Student: What are the two sequences?

Tutor: The target is a bacterial Pleckstrin homology domain-containing protein from Streptococcus acidominimus, possibly just one domain of it: MGLLSDFIKNIGQAEKKKIEEHLNELLLPTEQMTATFDFTSDIMIFTDRRLIWVDKQRIGNNRIYYKSFPYRSISHFEIEIYGVGKFKFWTLASTEPVISMTILDVKTAFAFQRAFAEVVSN

The starting binder is a nanobody: QVQLQESGGGTVQPGGSLKLSCSAAPELASRADIYGWFRQAPGQEREFVAGINVRSGSTYYADSVKGRFTISRDNAMNAVYLQMNSVKAEDTAVYYCAAIVRSRGDDSPDQFVYWGQGTQVTVSS

Structure prediction before any mutation:
Amino acid sequence: MGLLSDFIKNIGQAEKKKIEEHLNELLLPTEQMTATFDFTSDIMIFTDRRLIWVDKQRIGNNRIYYKSFPYRSISHFEIEIYGVGKFKFWTLASTEPVISMTILDVKTAFAFQRAFAEVVSN
Amino acid sequence: QVQLQESGGGTVQPGGSLKLSCSAAPELASRADIYGWFRQAPGQEREFVAGINVRSGSTYYADSVKGRFTISRDNAMNAVYLQMNSVKAEDTAVYYCAAIVRSRGDDSPDQFVYWGQGTQVTVSS
């Protein structure tokens, strides 16, 4: 039973397995994944403690790049809807968005925004 | 300065087929990460139809068109296609080609969406 195998596109099988192995090591013993969004250029993973971002565009040469954002570190976010959803968020320490994403399906963009709002508004 | 140009729109009977094409200007094509097809019916919001990742070739479809429409790409021609099969009245819309590109650099946190001018598809008996 793979944590991500049924949800992830645009990466090879070997890379999927490696990400799943890494997640087993990255997650704290009591930490649980609560939602996963597979976007064209990114994977966004919600846990009960933090947001984990995976950069699909930089996978290669035995390298996979991850960023973790504790929910309390996030200051605000922005969504623009115009044919696509354009989503950005900031941390308390940043003046520029730390992540900027384009979500092709607006329905998916609203679902993601709702999940994001749920975890950062608490 | 047209960056994306759609063609192939027209009238088609329910159950029929139509193929849309989109050509991208070379400078835009060199920067595009994703091409997509979107549509807008009168009085409705523009909605996603299909997308293709330039590097991986992986495809994405809205549930309403899955199994009926196919997006494809010709790298040499900088062209993106939408094969529309088994069309329904609800497929009537203006269809737009889109390209998602990174702003100027490889580490830019922002992305830009370029839109074509649209081509009308009408499904009528």

Student: Where is the site?

Tutor: It spans target strands bearing D42, W53, D55, K86 and V98 to T102, and loops bearing K9, N10, T40, Q57, R58, Y82 and L104. Numbering runs sequentially along each chain, with no antibody scheme. Every structure and binding verdict here comes from computation, not experiment. Each trial mutates the binder and is compared with the reference, the best design so far.

Student: What does D110→Y in CDR3 do?

Tutor: The starting design has no reliable placement on the target, so D110 has no known partners. Predicted affinity falls. The mutant cannot be placed either, which leaves no contacts to explain why.

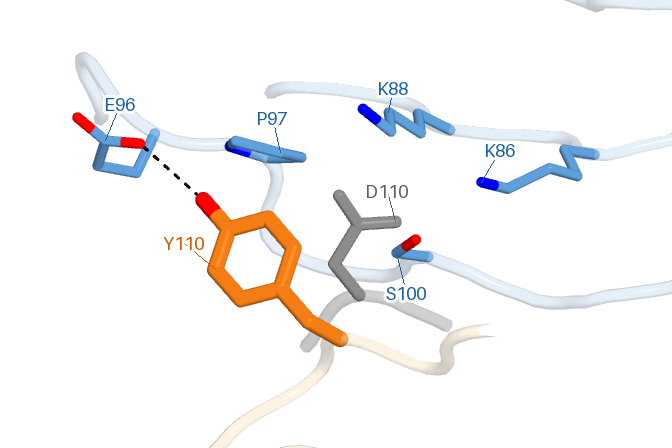
Binder D110→Y near target K86, K88 and S100, with the old side chain gray, the new one orange and target residues blue. Only one of the repeated predictions is pictured each time, with dashes for its possible hydrogen bonds; some don't hold up in repeat predictions, and the text doesn't count them.

Student: And next door, Q111→D, also without known partners?

Tutor: Predicted affinity rises, and this becomes the reference. A defined pose appears: D111 packs against target M101 and T102, hydrogen-bonds to T102's side chain and backbone, and reaches target K86 through its own backbone. The short carboxylate probably helps anchor CDR3 along this strand.

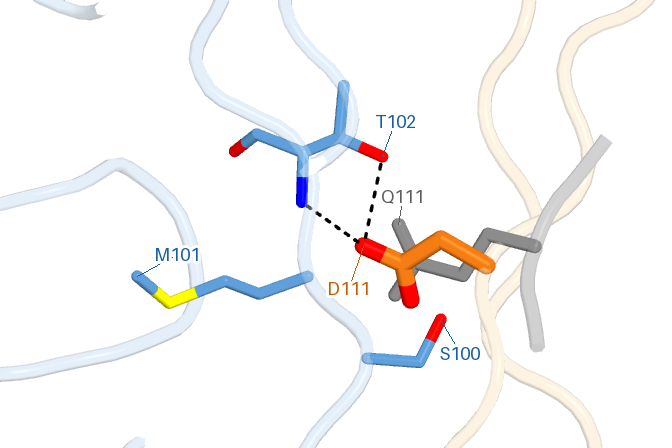
Binder Q111→D with target S100, M101 and T102.

Student: R104 in CDR3 makes no lasting contact with the target. What about R104→Y?

Tutor: Predicted affinity rises again, so Y104 is carried forward. It hydrogen-bonds to target D55 and lies against D55 and R58. Arginine may have been repelled by target R58, whereas tyrosine offers a neutral ring to pack and a hydroxyl for the acid.

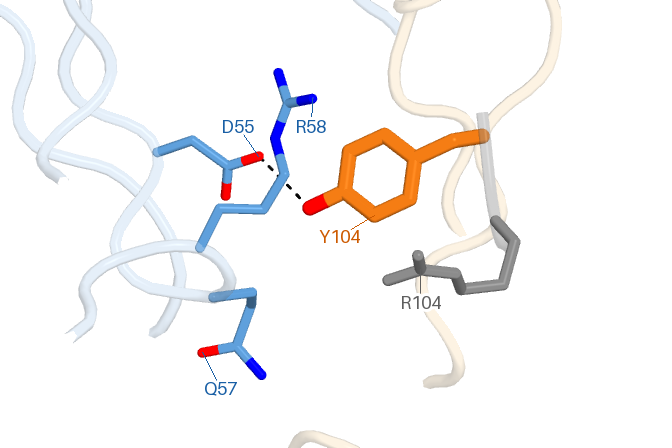
Binder R104→Y with target D55, Q57 and R58.

Student: Suppose that tyrosine, touching target D55 and R58, is mutated with Y104→T?

Tutor: Predicted affinity falls sharply. Threonine holds no stable contact, and binder D33 and N53 lose their hydrogen bonds to target Q57. It has a hydroxyl, but apparently lacks the reach and surface of the ring.

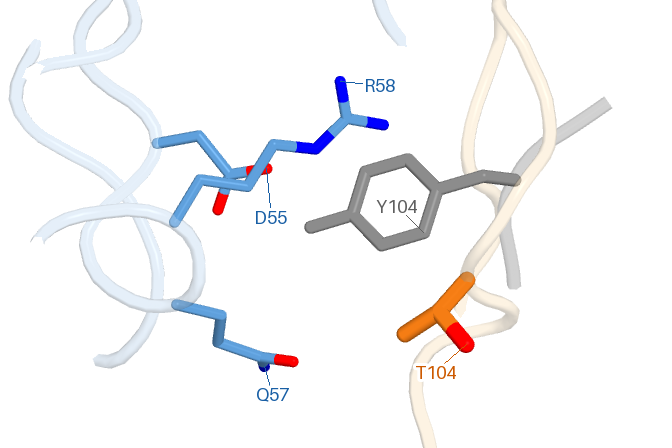
Binder Y104→T with target D55, Q57 and R58.

Student: What about S58→G in CDR2 together with R102→Q in CDR3?

Tutor: S58 packs against target N10 and hydrogen-bonds to its backbone. R102 forms salt bridges with target D42 and D55 and a hydrogen bond to the S41 backbone. With both mutated, predicted affinity falls. G58 only grazes target N10, and Q102 bonds to target S41 without the salt bridges. Either loss could be responsible.

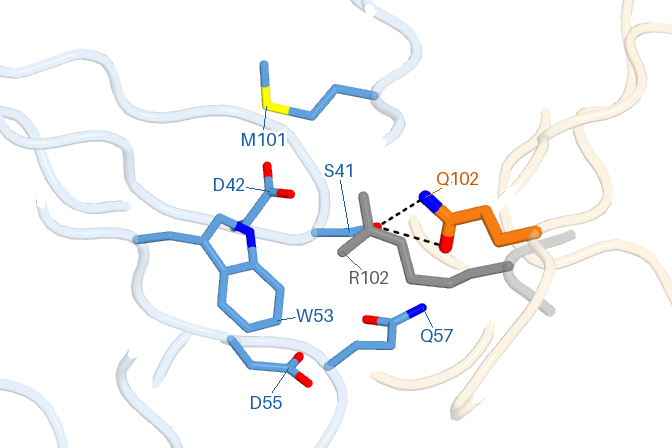
Binder R102→Q with target S41, D42, D55 and Q57.

Student: And R102→D alone, replacing the partner of target D42 and D55?

Tutor: There is a large fall in predicted affinity. The pose moves, and D102 hydrogen-bonds to target T102 instead. A negative charge facing those acids probably turns attraction into repulsion.

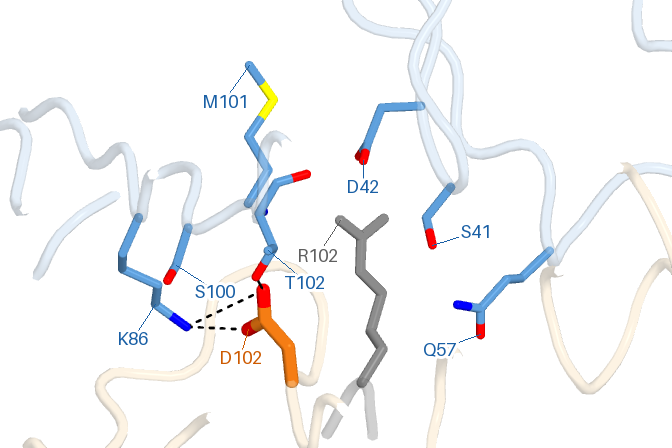
Binder R102→D with target S41, D42 and T102.

Student: D111 lies along target S100 to T102, close to the like charge of target D42. How does D111→N fare?

Tutor: Predicted affinity falls steeply. N111 still touches target K86, S100 and T102, but loses the hydrogen bonds to T102 and the packing on M101. Asparagine trades an acceptor oxygen for a donor group, so the carboxylate's bonds seem worth more than any repulsion it suffers.

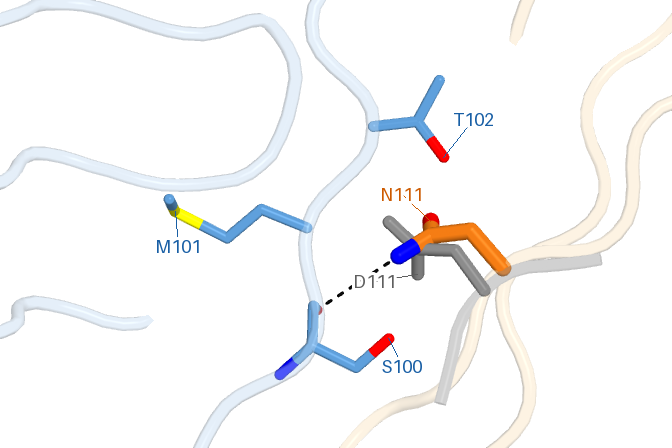
Binder D111→N with target S100, M101 and T102.

Student: G51 in CDR2 just brushes target L104. What happens with G51→D?

Tutor: Predicted affinity is essentially unchanged, and the reference stays. D51 hydrogen-bonds to target T40 and packs against L104, but binder I34 loses target L104 and binder D33 loses target Q57. The gains and losses may cancel.

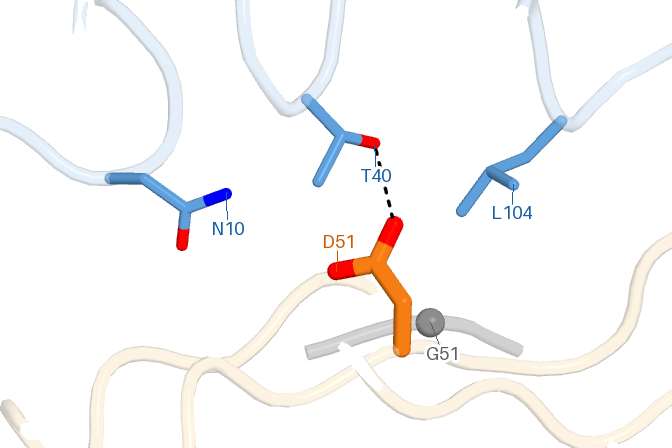
Binder G51→D with target N10, T40 and L104.

Student: Back at the tyrosine against target D55 and R58, what does Y104→E give?

Tutor: Predicted affinity falls a long way. Glutamate hardly meets target R58, and binder D107 loses its salt bridge to that arginine. Target D55 probably repels the new acid, which, like threonine, has no ring to pack.

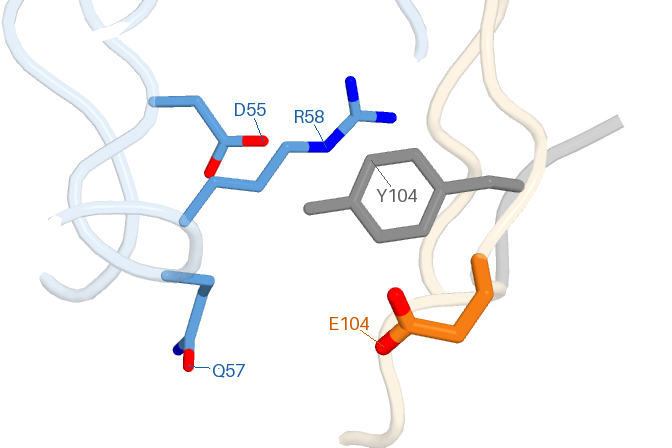
Binder Y104→E with target D55, Q57 and R58.

Student: Y60 in CDR2 rests on target N10 and T40 and hydrogen-bonds to K56. What about Y60→W?

Tutor: Predicted affinity rises, making this the reference. Tryptophan gives up the bond to target K56 but covers K9 as well as N10 and T40. Binder N53 leaves target T40 and Q57 and joins binder S56 in bonding to target N10. The broader ring seems to seat CDR2 against that loop.

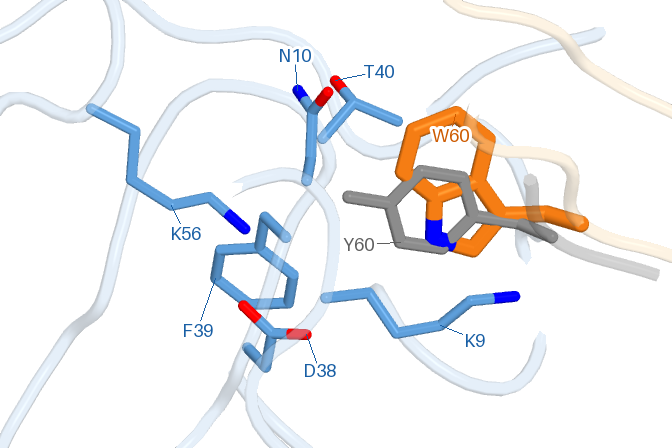
Binder Y60→W with target K9, N10, T40 and K56.

Student: What of I34→L in CDR1 with T59→N in CDR2?

Tutor: I34 packs against target T40 and L104, and T59's backbone hydrogen-bonds to target K9. For the pair, predicted affinity falls. L34 keeps only target T40, N59 has no persistent contact, and binder N53 and S56 lose their bonds to target N10. Both original side chains are beta-branched, so shape may matter, but the effects cannot be separated.

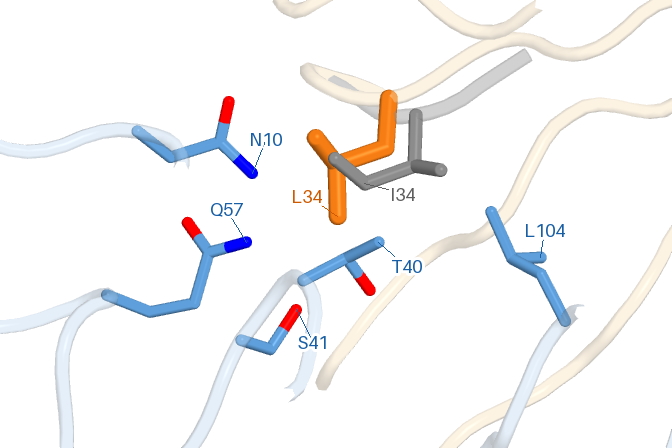
Binder I34→L with target T40, S41 and L104.

Student: D33 in CDR1 now scarcely reaches target Q57. Does D33→H change anything?

Tutor: Predicted affinity holds about level, and D33 stays. Histidine does hydrogen-bond to target Q57, but that bond may merely replace one with water.

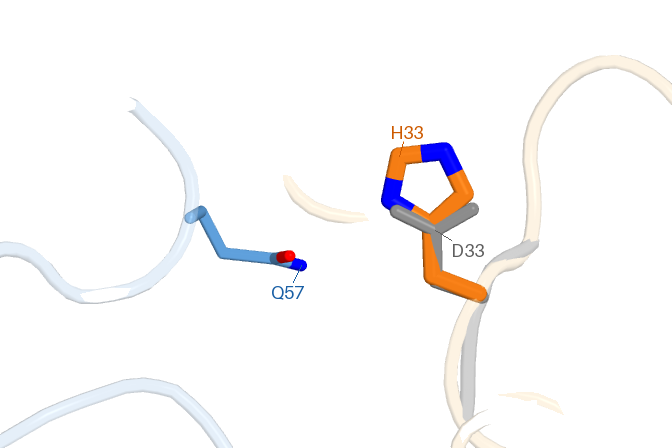
Binder D33→H with target Q57.

Student: And I34→Q alone, where isoleucine sits against target T40 and L104?

Tutor: This brings a large fall in predicted affinity. Glutamine hydrogen-bonds to target T40 and S41 and still packs against T40, but leaves L104. Polar bonds seem a poor exchange for a nonpolar fit beside that leucine.

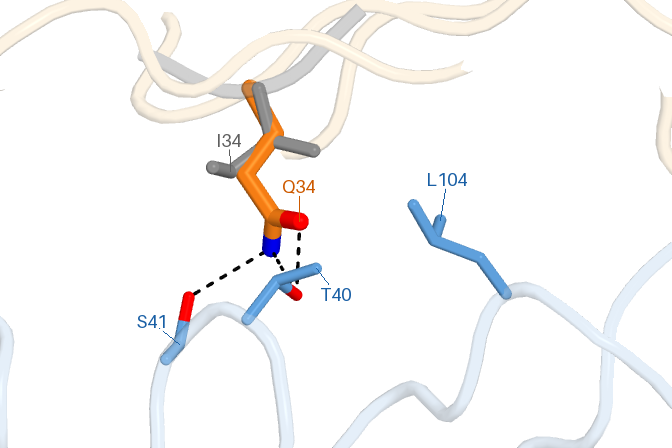
Binder I34→Q with target T40, S41 and L104.

Student: What about W60→Y with D111→P?

Tutor: W60 covers target K9, N10 and T40, while D111 bonds to target T102 and pairs backbone to backbone with S100. Predicted affinity falls heavily, and no dependable pose remains. Earlier references held a pose with Y60, so suspicion rests on proline, which lacks both a carboxylate and a backbone NH. This trial does not isolate it, though.

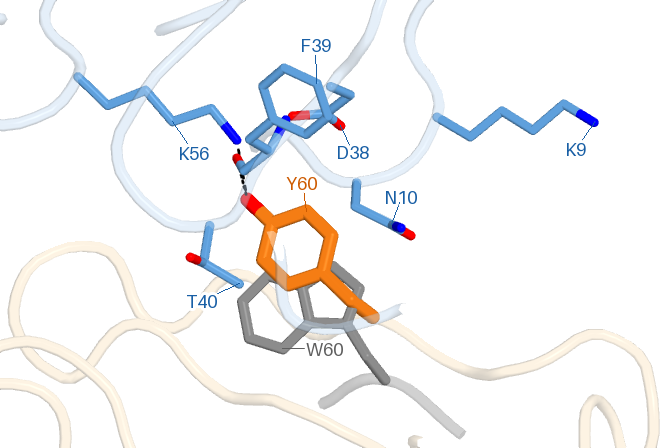
Binder W60→Y with target K9, N10, T40 and K56.

Student: How does I34→Y do, at the isoleucine touching target T40 and L104?

Tutor: Predicted affinity falls. Tyrosine hydrogen-bonds to target T40, S41 and Q57 and packs against T40 and Q57, yet it too misses L104. Binder F48, S56 and T59 also lose contacts. Isoleucine's compact nonpolar shape seems to fit better than any replacement tried.

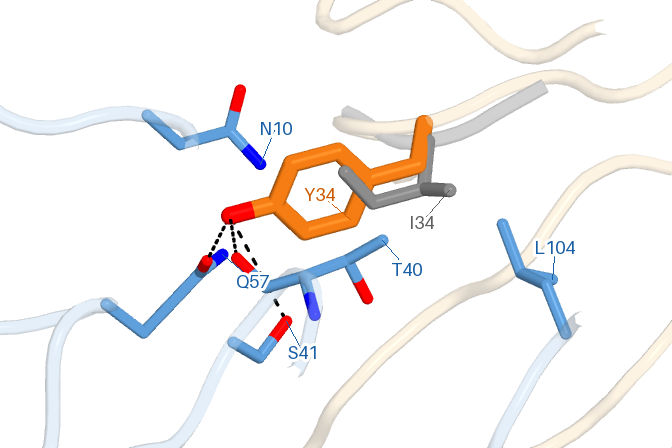
Binder I34→Y with target T40, S41, Q57 and L104.

Student: And D111→S, at the aspartate holding target S100, M101 and T102?

Tutor: Predicted affinity falls substantially. Serine bonds to target K86 and T102, but loses the S100 pairing, the packing and the bond to T102's backbone. Binder W115 also leaves target Y82. Being small and polar is apparently insufficient without the carboxylate.

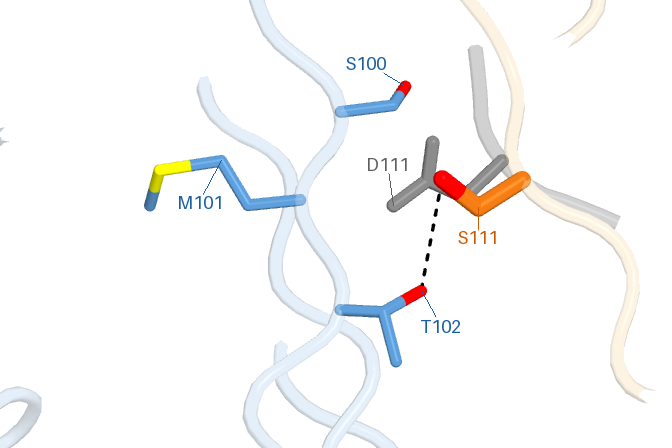
Binder D111→S with target S100, M101 and T102.

Student: R102 bridges target D42 and D55, bonds to S41 and now leans on Q57. What does R102→N do?

Tutor: Again predicted affinity falls sharply. Asparagine contacts only target Q57, and binder Y104 loses its hold on target D55. With a neutral residue faring poorly too, this spot likely needs arginine's charge and reach.

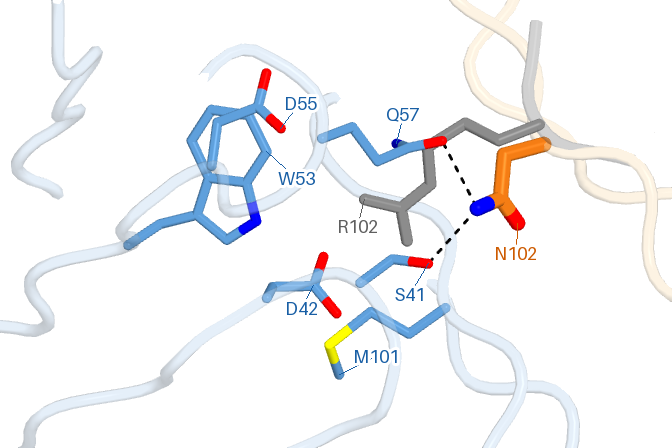
Binder R102→N with target S41, D42, D55 and Q57.

Student: What about N53→D in CDR2 with P109→V in CDR3?

Tutor: N53 packs against and hydrogen-bonds to target N10. P109 packs against target W53 and I99 and pairs with the S100 backbone. Predicted affinity rises, and both mutations enter the reference. D53 keeps the same contacts. V109 loses target I99 but adds backbone pairing with V98, and binder D110 gains a salt bridge to target K86. Valine has the backbone NH that proline lacks, which may extend the strand pairing, but neither mutation can be credited alone.

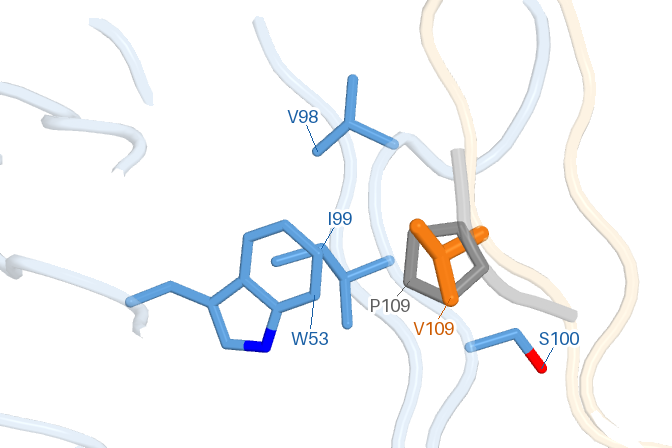
Binder P109→V with target W53, V98, I99 and S100.

Student: Which design is best overall?

Tutor: That one, carrying N53→D, Y60→W, R104→Y, P109→V and Q111→D. Its interface is confidently modelled, and its predicted affinity is far above the start's: QVQLQESGGGTVQPGGSLKLSCSAAPELASRADIYGWFRQAPGQEREFVAGIDVRSGSTWYADSVKGRFTISRDNAMNAVYLQMNSVKAEDTAVYYCAAIVRSYGDDSVDDFVYWGQGTQVTVSS

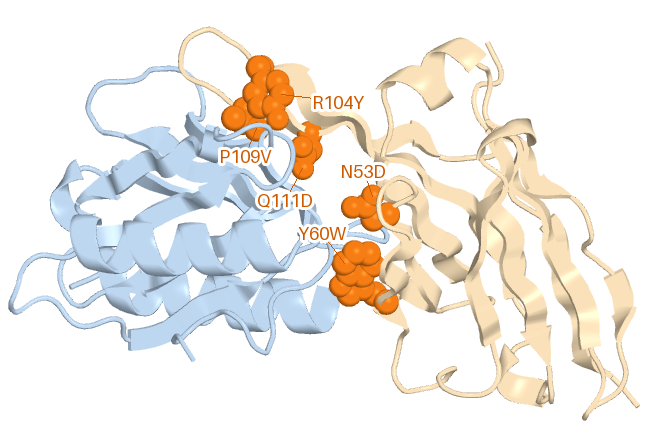
The final complex, with the target pale blue, the binder pale orange and side chains that differ from the start as orange spheres.

Student: So what does this target want from a binder?

Tutor: The predictions favor a CDR3 whose backbone pairs with target V98 and S100, anchored by an aspartate at binder 111 against target T102. They favor arginine at binder 102 for target D42 and D55, and tyrosine at binder 104 against target D55 and R58. Binder 60 does best with a broad ring over target K9, N10 and T40, and binder 34 with isoleucine against target T40 and L104.

V109 and D53 are supported only as a pair. Framework F38, R46 and W115 meet the target's Y82 to V84 loop, and F48 meets target L104 and D105, but their importance is untested.

The predictions argue against acids at binder 102 or 104, short neutral residues at either, losing the carboxylate at 111, and polar or bulky residues at 34. Extra hydrogen bonds from binder 33, 34 and 51 bring no predicted gain, so a new bond has to be weighed against whatever it displaces.